# A nanobody against a lysozyme inhibitor domain protein

The target was the C-type lysozyme inhibitor domain-containing protein of *Moraxella lincolnii*.

Target sequence: MKNLTKLIIATPAVALLAACATTPPVATTVGQIESFTCENDANVNAQYATNGDWANLTITMPELGLDNQAVTLKNAVTASGMRFVNDTNPNSTYEWHTKGDIGILSIVATDGNEYSVSCQK

Starting nanobody, numbered sequentially along the chain: EVQLVESGGGLVQPGGSLRLSCAASGVTFSDYLMGWFRQAPGKGREFVATHSVRYGTVRTNYADSVKGRFTISRDNAGNSVYLQMNSLRAEDTAVYYCLFLLWVRLPPPDLYIYWGQGTQVTVSS

Predicted structure:
Amino acid sequence: MKNLTKLIIATPAVALLAACATTPPVATTVGQIESFTCENDANVNAQYATNGDWANLTITMPELGLDNQAVTLKNAVTASGMRFVNDTNPNSTYEWHTKGDIGILSIVATDGNEYSVSCQK
Amino acid sequence: EVQLVESGGGLVQPGGSLRLSCAASGVTFSDYLMGWFRQAPGKGREFVATHSVRYGTVRTNYADSVKGRFTISRDNAGNSVYLQMNSLRAEDTAVYYCLFLLWVRLPPPDLYIYWGQGTQVTVSS
Repeated sequence: MKNLTKLIIATPAVALLAACATTPPVATTVGQIESFTCENDANVNAQYATNGDWANLTITMPELGLDNQAVTLKNAVTASGMRFVNDTNPNSTYEWHTKGDIGILSIVATDGNEYSVSCQK
Repeated sequence: EVQLVESGGGLVQPGGSLRLSCAASGVTFSDYLMGWFRQAPGKGREFVATHSVRYGTVRTNYADSVKGRFTISRDNAGNSVYLQMNSLRAEDTAVYYCLFLLWVRLPPPDLYIYWGQGTQVTVSS
């Protein structure tokens, strides 16, 4: 009797909520995609949450072997412009900092080296 | 206050050479990007070449259209950057703008962007 109550209430609802929780954050409140042309044949397509909480980047950066690599970055503190960081990956850190028509993509790779490209809309 | 002094533009024949200079004054920084963008009449501003230092990593980048012909360099002592332009072509005719960009890492982080006033490069036969 205790097992049926636990399974009915907790397990199905948690599974459905977990499935809903895997929905990408880009779903309903995002701006238009902004395309940046960068140094070294790199490019960045950026799409921002309208509330400013995150950015979805699609990164092409031949220097690092990135080809349409998708990365979600969270808002980070900056004095001006917009800055977003993903440091949850143990092997690399991504930073996207924009001001006006200029964006800077910076990646700290697993070798400890920083790879930056300047980009322009 | 940062000031950028651009020099070295002018009129040159196709196949000729020019050397552009850009000096930043009023700042000392460990993390920066300096470089050149250009704007031809009726066109948008486009990337040419950059030199950057961040976390002690030095990088030099070129647009495909100038690779092998243009060389960017920095003096060892200062915040000056040079663009050696060789084998100039008519399509290199533009106003060349120096960009100086600073990463400020102290909280809050910031990005300072300074543009020069531009120097005309004209390549004509």

All structures and outcomes described here were computed rather than measured, and real binding may differ.

## 1. Variant p.Ser52Thr

Binder Ser52, in CDR2, had no stable contact with the target. The mutation p.Ser52Thr made for an essentially unchanged binder in the prediction. Threonine found no partner either, and the starting design remained the reference, the best design so far.

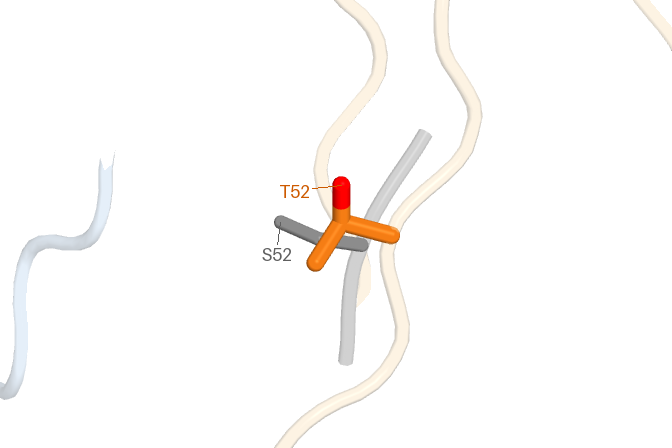
The p.Ser52Thr site, with the old side chain gray and the new one orange; target residues, blue in other close-ups, are too distant to appear. The close-ups each come from a single predicted structure, whose polar contacts are dashed; only those that persist from model to model count as bonds in the text.

## 2. Variant p.Thr57Ser with p.Asp110Pro

Binder Thr57, in CDR2, had no lasting contact, whereas Asp110, in CDR3, lay against target Ala79 and hydrogen-bonded to the backbone and side chain of Ser80. Together, p.Thr57Ser and p.Asp110Pro worsened predicted binding, and neither was kept. The nanobody could no longer be placed reliably on the target. Proline cannot reproduce aspartate's hydrogen bonds and restricts the backbone, a plausible cause, although this variant did not separate the mutations.

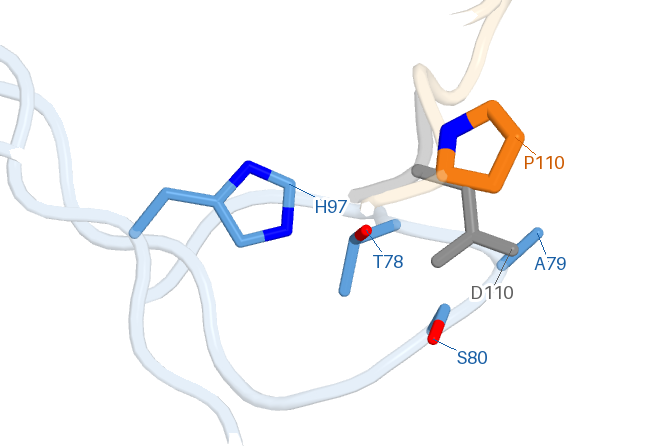
The p.Asp110Pro mutation beside target Thr78, Ala79, Ser80 and His97.

## 3. Variant p.Pro108Val

Binder Pro108, in CDR3, rested against target Ala79. With p.Pro108Val, predicted affinity rose, and the variant became the reference. Valine touched target Thr78 as well as Ala79, suggesting that a branched side chain on a freer backbone fitted this target loop more fully.

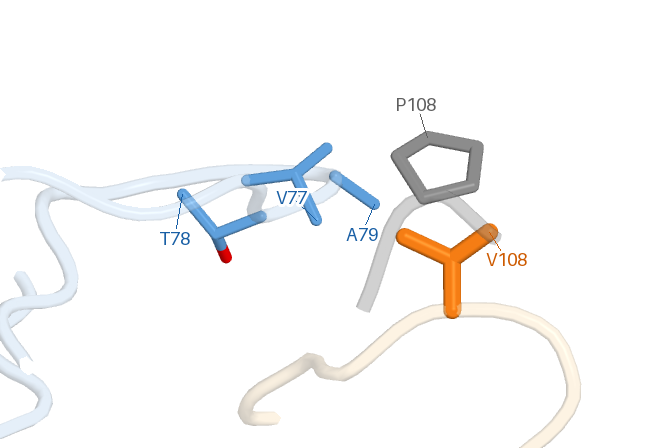
The p.Pro108Val mutation with target Val77, Thr78 and Ala79.

## 4. Variant p.Leu33Asp with p.Ile113Val

Binder Leu33, in CDR1, grazed target Glu39 and Ser118, while Ile113, in CDR3, leaned on target Lys99 and Ile102. The variant combining p.Leu33Asp and p.Ile113Val showed no appreciable change in computed affinity, so the reference stood.

Asp33 hydrogen-bonded to target Ser118 but brought its negative charge near that of Glu39. Val113 retained only target Ile102. Elsewhere, binder Trp103 reached target Ser106, and binder Arg54 lost a salt bridge to target Glu114. Gains and losses may have cancelled.

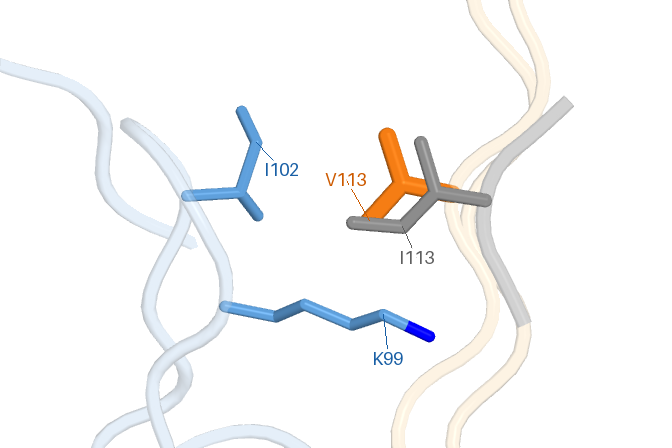
The p.Ile113Val mutation with target Lys99 and Ile102.

## 5. Variant p.Ser52Thr with p.Trp103Phe

Binder Ser52 still lacked a steady partner, and Trp103, in CDR3, lay against target Ile104. With p.Ser52Thr and p.Trp103Phe, modelled binding improved relative to the reference, and both were carried forward.

Phe103 kept the contact with target Ile104, Thr52 remained unengaged, and binder Val108 now reached target Val77. Because p.Ser52Thr alone had been neutral in the starting design, the smaller ring was the likelier contributor, perhaps by letting CDR3 settle better. A joint effect could not be excluded.

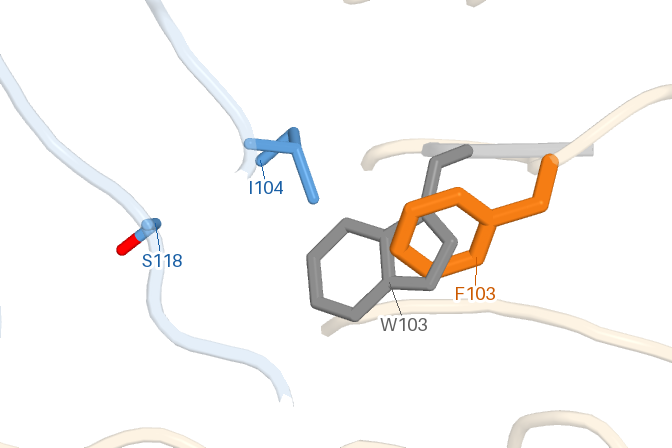
The p.Trp103Phe mutation with target Ile104 and Ser118.

## 6. Variant p.Thr57Ser

Binder Thr57 had no persistent contact with the target. On its own, p.Thr57Ser made for a binder of about the same predicted strength and was not adopted. Serine was equally unengaged. Although the reference had since changed, this pointed to p.Asp110Pro as the damaging mutation in variant 2.

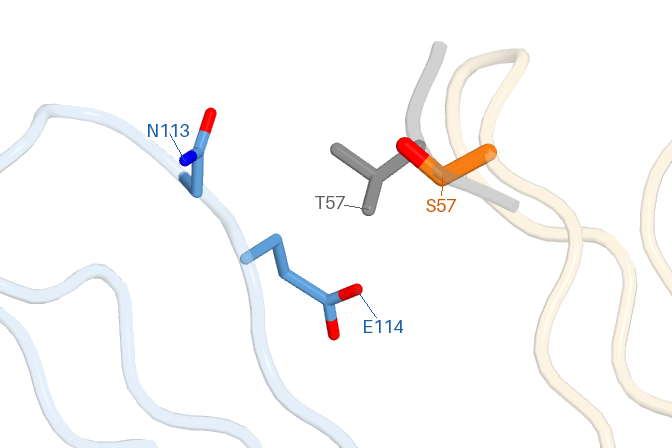
The p.Thr57Ser mutation with target Asn113 and Glu114.

## 7. Variant p.Pro109Ile

Binder Pro109, in CDR3, touched target Arg83, and its backbone hydrogen-bonded to target Thr78 and the backbone of Ala79. The mutation p.Pro109Ile left predicted binding much as it was, and the reference was retained. Isoleucine preserved all these interactions, though binder Val108 lost target Val77. The tolerance probably arose because the hydrogen bonds belonged to the main chain.

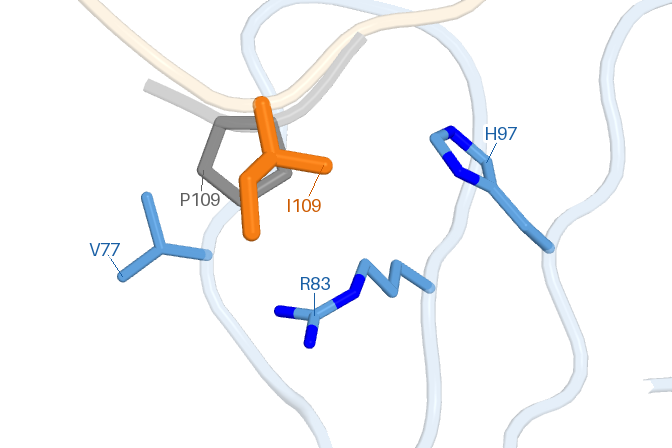
The p.Pro109Ile mutation with target Val77, Arg83 and His97.

## 8. Variant p.Arg54Tyr

Binder Arg54, in CDR2, formed a salt bridge with target Glu95, hydrogen-bonded to Ser106 and lay against Glu114. With p.Arg54Tyr, expected affinity fell, so arginine stayed.

Tyrosine hydrogen-bonded to target Glu95 and touched Ser106, Glu114 and Ser116. Binder Leu101 gained contact with target Ile102, while binder Val108 lost target Val77. A neutral ring was apparently a poor substitute for a positive charge near these glutamates.

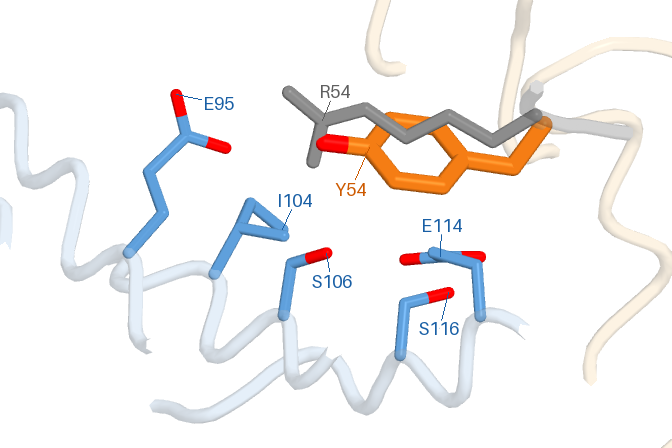
The p.Arg54Tyr mutation among target Glu95, Ile104, Ser106, Glu114 and Ser116.

## 9. Variant p.Tyr55Gly with p.Phe103Tyr

Binder Tyr55, in CDR2, rested on target Glu114, and binder Phe103 on target Ile104. The variant pairing p.Tyr55Gly with p.Phe103Tyr showed a loss in computed affinity and was set aside. Gly55 held no stable contact, whereas Tyr103 still met target Ile104. Removing the ring at 55 was a plausible cause, but the added hydroxyl at 103 may also have carried a cost.

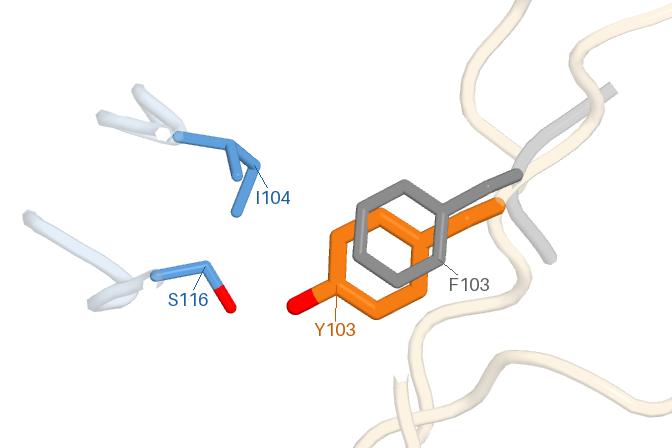
The p.Phe103Tyr mutation with target Ile104 and Ser116.

## 10. Variant p.Ile113Thr

Binder Ile113 sat against target Lys99 and Ile102. Relative to the reference, modelled binding deteriorated sharply with p.Ile113Thr, which was discarded. Threonine only brushed target Lys99 and lost Ile102. Similarly sized valine had kept that hydrophobic contact in the neutral double variant 4, so polarity seemed a likelier problem than size.

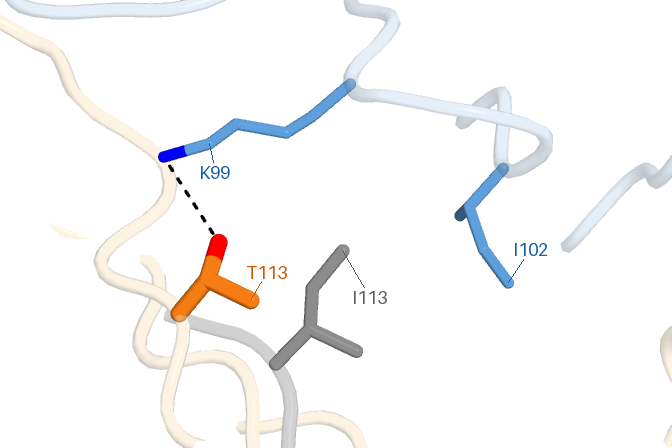
The p.Ile113Thr mutation with target Lys99 and Ile102.

## 11. Variant p.Arg59Leu

Binder Arg59, in CDR2, formed a salt bridge with target Glu63, lay along Tyr115 and hydrogen-bonded to the backbone of Ser116. The mutation p.Arg59Leu made for a worse predicted binder and was dropped. Leucine merely grazed target Glu114 and Ser116. Its side chain offered neither charge nor hydrogen-bond donors, which probably explained the loss.

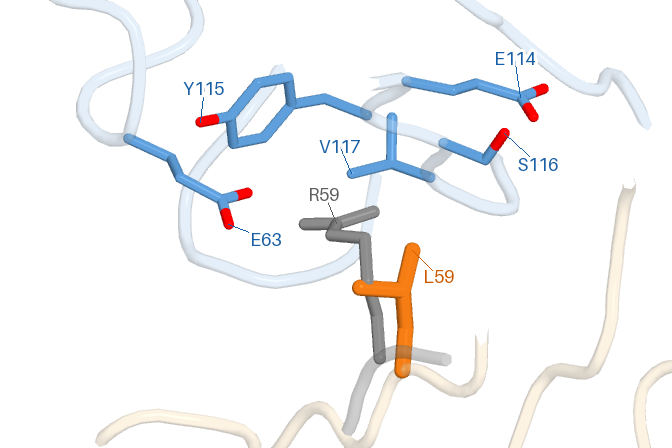
The p.Arg59Leu mutation with target Glu63, Glu114, Tyr115, Ser116 and Val117.

## 12. Variant p.Tyr112Val

Binder Tyr112, in CDR3, had no consistent partner on the target. The mutation p.Tyr112Val greatly improved predicted binding, and the variant became the reference.

Valine itself only skimmed target Lys99, but the nanobody shifted its position. Binder framework residue Phe37 gained contact with target Ile102, and binder Phe47 moved from target Glu39 to Gln120. Binder Thr50 lost its packing and hydrogen bond with target Glu39, which now bonded to binder Thr52. Removing the bulky ring may thus have allowed a better fit across the interface.

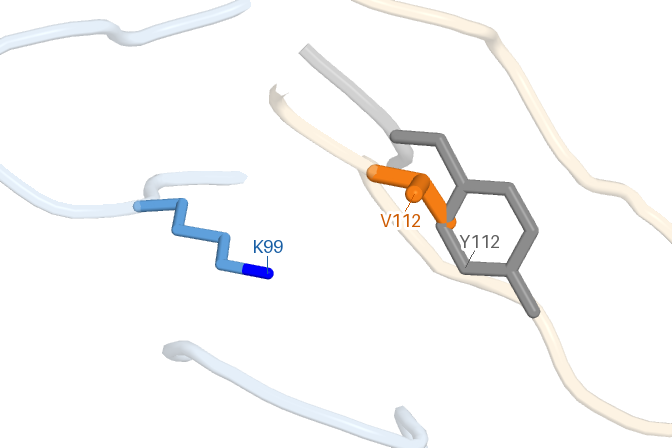
The p.Tyr112Val mutation with target Lys99.

## 13. Variant p.Phe29Ser

Binder Phe29, in CDR1, made no sustained contact with the target. With p.Phe29Ser, predicted affinity fell, and the reference stood. Serine made none either, so contacts did not explain the result. Phenylalanine here often supports CDR1 from within the fold, a role serine may have been unable to fill.

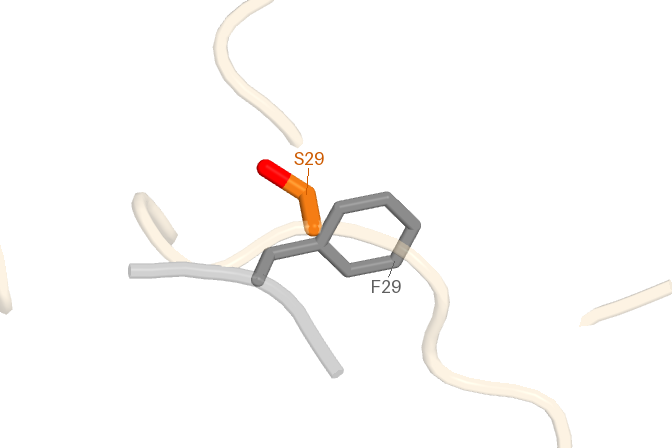
The p.Phe29Ser site, with no target residue near enough to be drawn.

## 14. Variant p.Thr50Ser

Binder Thr50, in CDR2, now made only glancing contact with target Gln120. Variant p.Thr50Ser showed a large loss in computed affinity and was not kept.

Ser50 had no stable partner, binder Arg59 lost contact with target Asn40, and binder Arg54 gained a salt bridge to target Glu95. These changes hardly accounted for so large an effect. The threonine methyl group may have helped to hold the binding surface in shape.

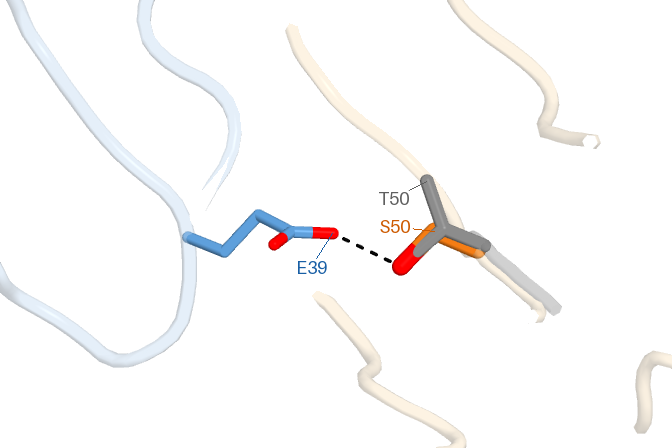
The p.Thr50Ser mutation near target Glu39, with the old binder superimposed on the new pose.

## 15. Variant p.Tyr55Pro with p.Phe103Leu

Binder Tyr55 now lay across target Glu114, Tyr115 and Ser116, while binder Phe103 still met target Ile104. With p.Tyr55Pro and p.Phe103Leu, modelled binding deteriorated severely relative to the reference, and both were rejected.

Pro55 had no lasting contact, and Leu103 only brushed target His97 and Ile104. Binder Thr52 and Arg54 lost hydrogen bonds to target Ser118 and Ser106, respectively, although binder Arg105 gained a salt bridge to target Glu95. Lost aromatic packing and a distorted CDR2 were both plausible causes, and neither mutation could be singled out.

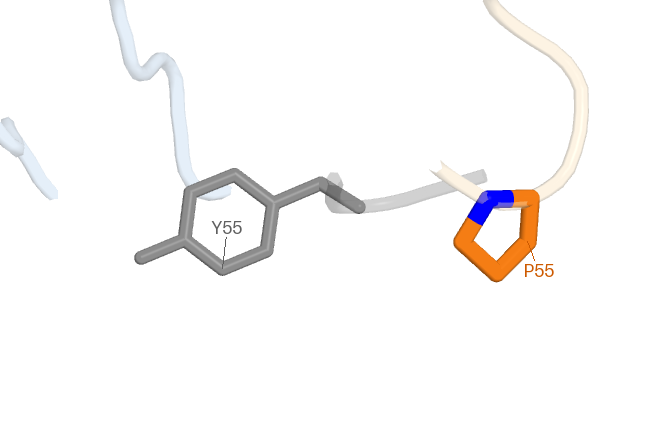
The p.Tyr55Pro site, with the old binder superimposed on the new pose and no target residue near enough to be drawn.

## The final design and what the target favored

The best design was variant 12, carrying p.Ser52Thr, p.Trp103Phe, p.Pro108Val and p.Tyr112Val. It was predicted to bind far better than the starting nanobody, and its interface was modelled with confidence.

Final sequence: EVQLVESGGGLVQPGGSLRLSCAASGVTFSDYLMGWFRQAPGKGREFVATHTVRYGTVRTNYADSVKGRFTISRDNAGNSVYLQMNSLRAEDTAVYYCLFLLFVRLPVPDLVIYWGQGTQVTVSS

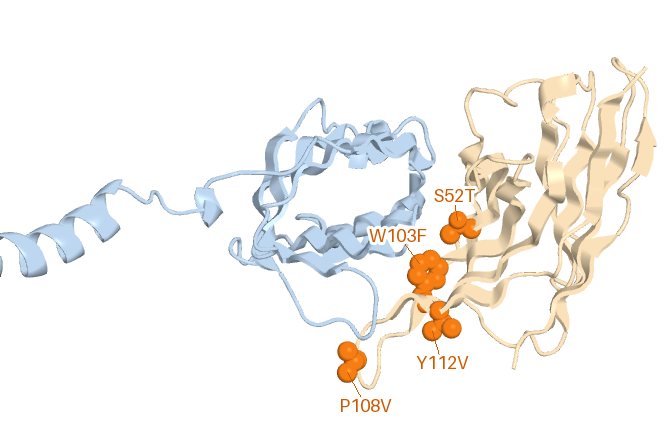
The final complex, with the target pale blue, the binder pale orange and the side chains that differ from the start as orange spheres.

In the binder's CDR2, the predictions favored positive charge and hydrogen-bond donors facing an acidic, serine-rich surface. Arg59 paired with target Glu63, Arg54 bonded to target Ser106 and Ser116, and Thr52 to target Glu39 and Ser118. Binder Tyr55 added aromatic packing alongside them.

The target's Ile102 and Ile104 were covered by hydrophobic binder residues Phe37, Leu101, Phe103 and Leu111. Nearby, the predictions favored a nonpolar side chain at binder position 113 and compact valine over tyrosine at 112. The target loop from Thr78 to Ser80 was held by binder Val108, the backbone at 109, where isoleucine served about as well as proline, and the hydrogen bonds of Asp110.

The predictions disfavored the neutral replacements tried for the binder's Arg54 and Arg59, threonine at 113, the paired changes at 55 and 103, and probably proline at 110. They also favored keeping binder Phe29 and Thr50, where serine weakened modelled binding even though the original residues had little or no contact with the target.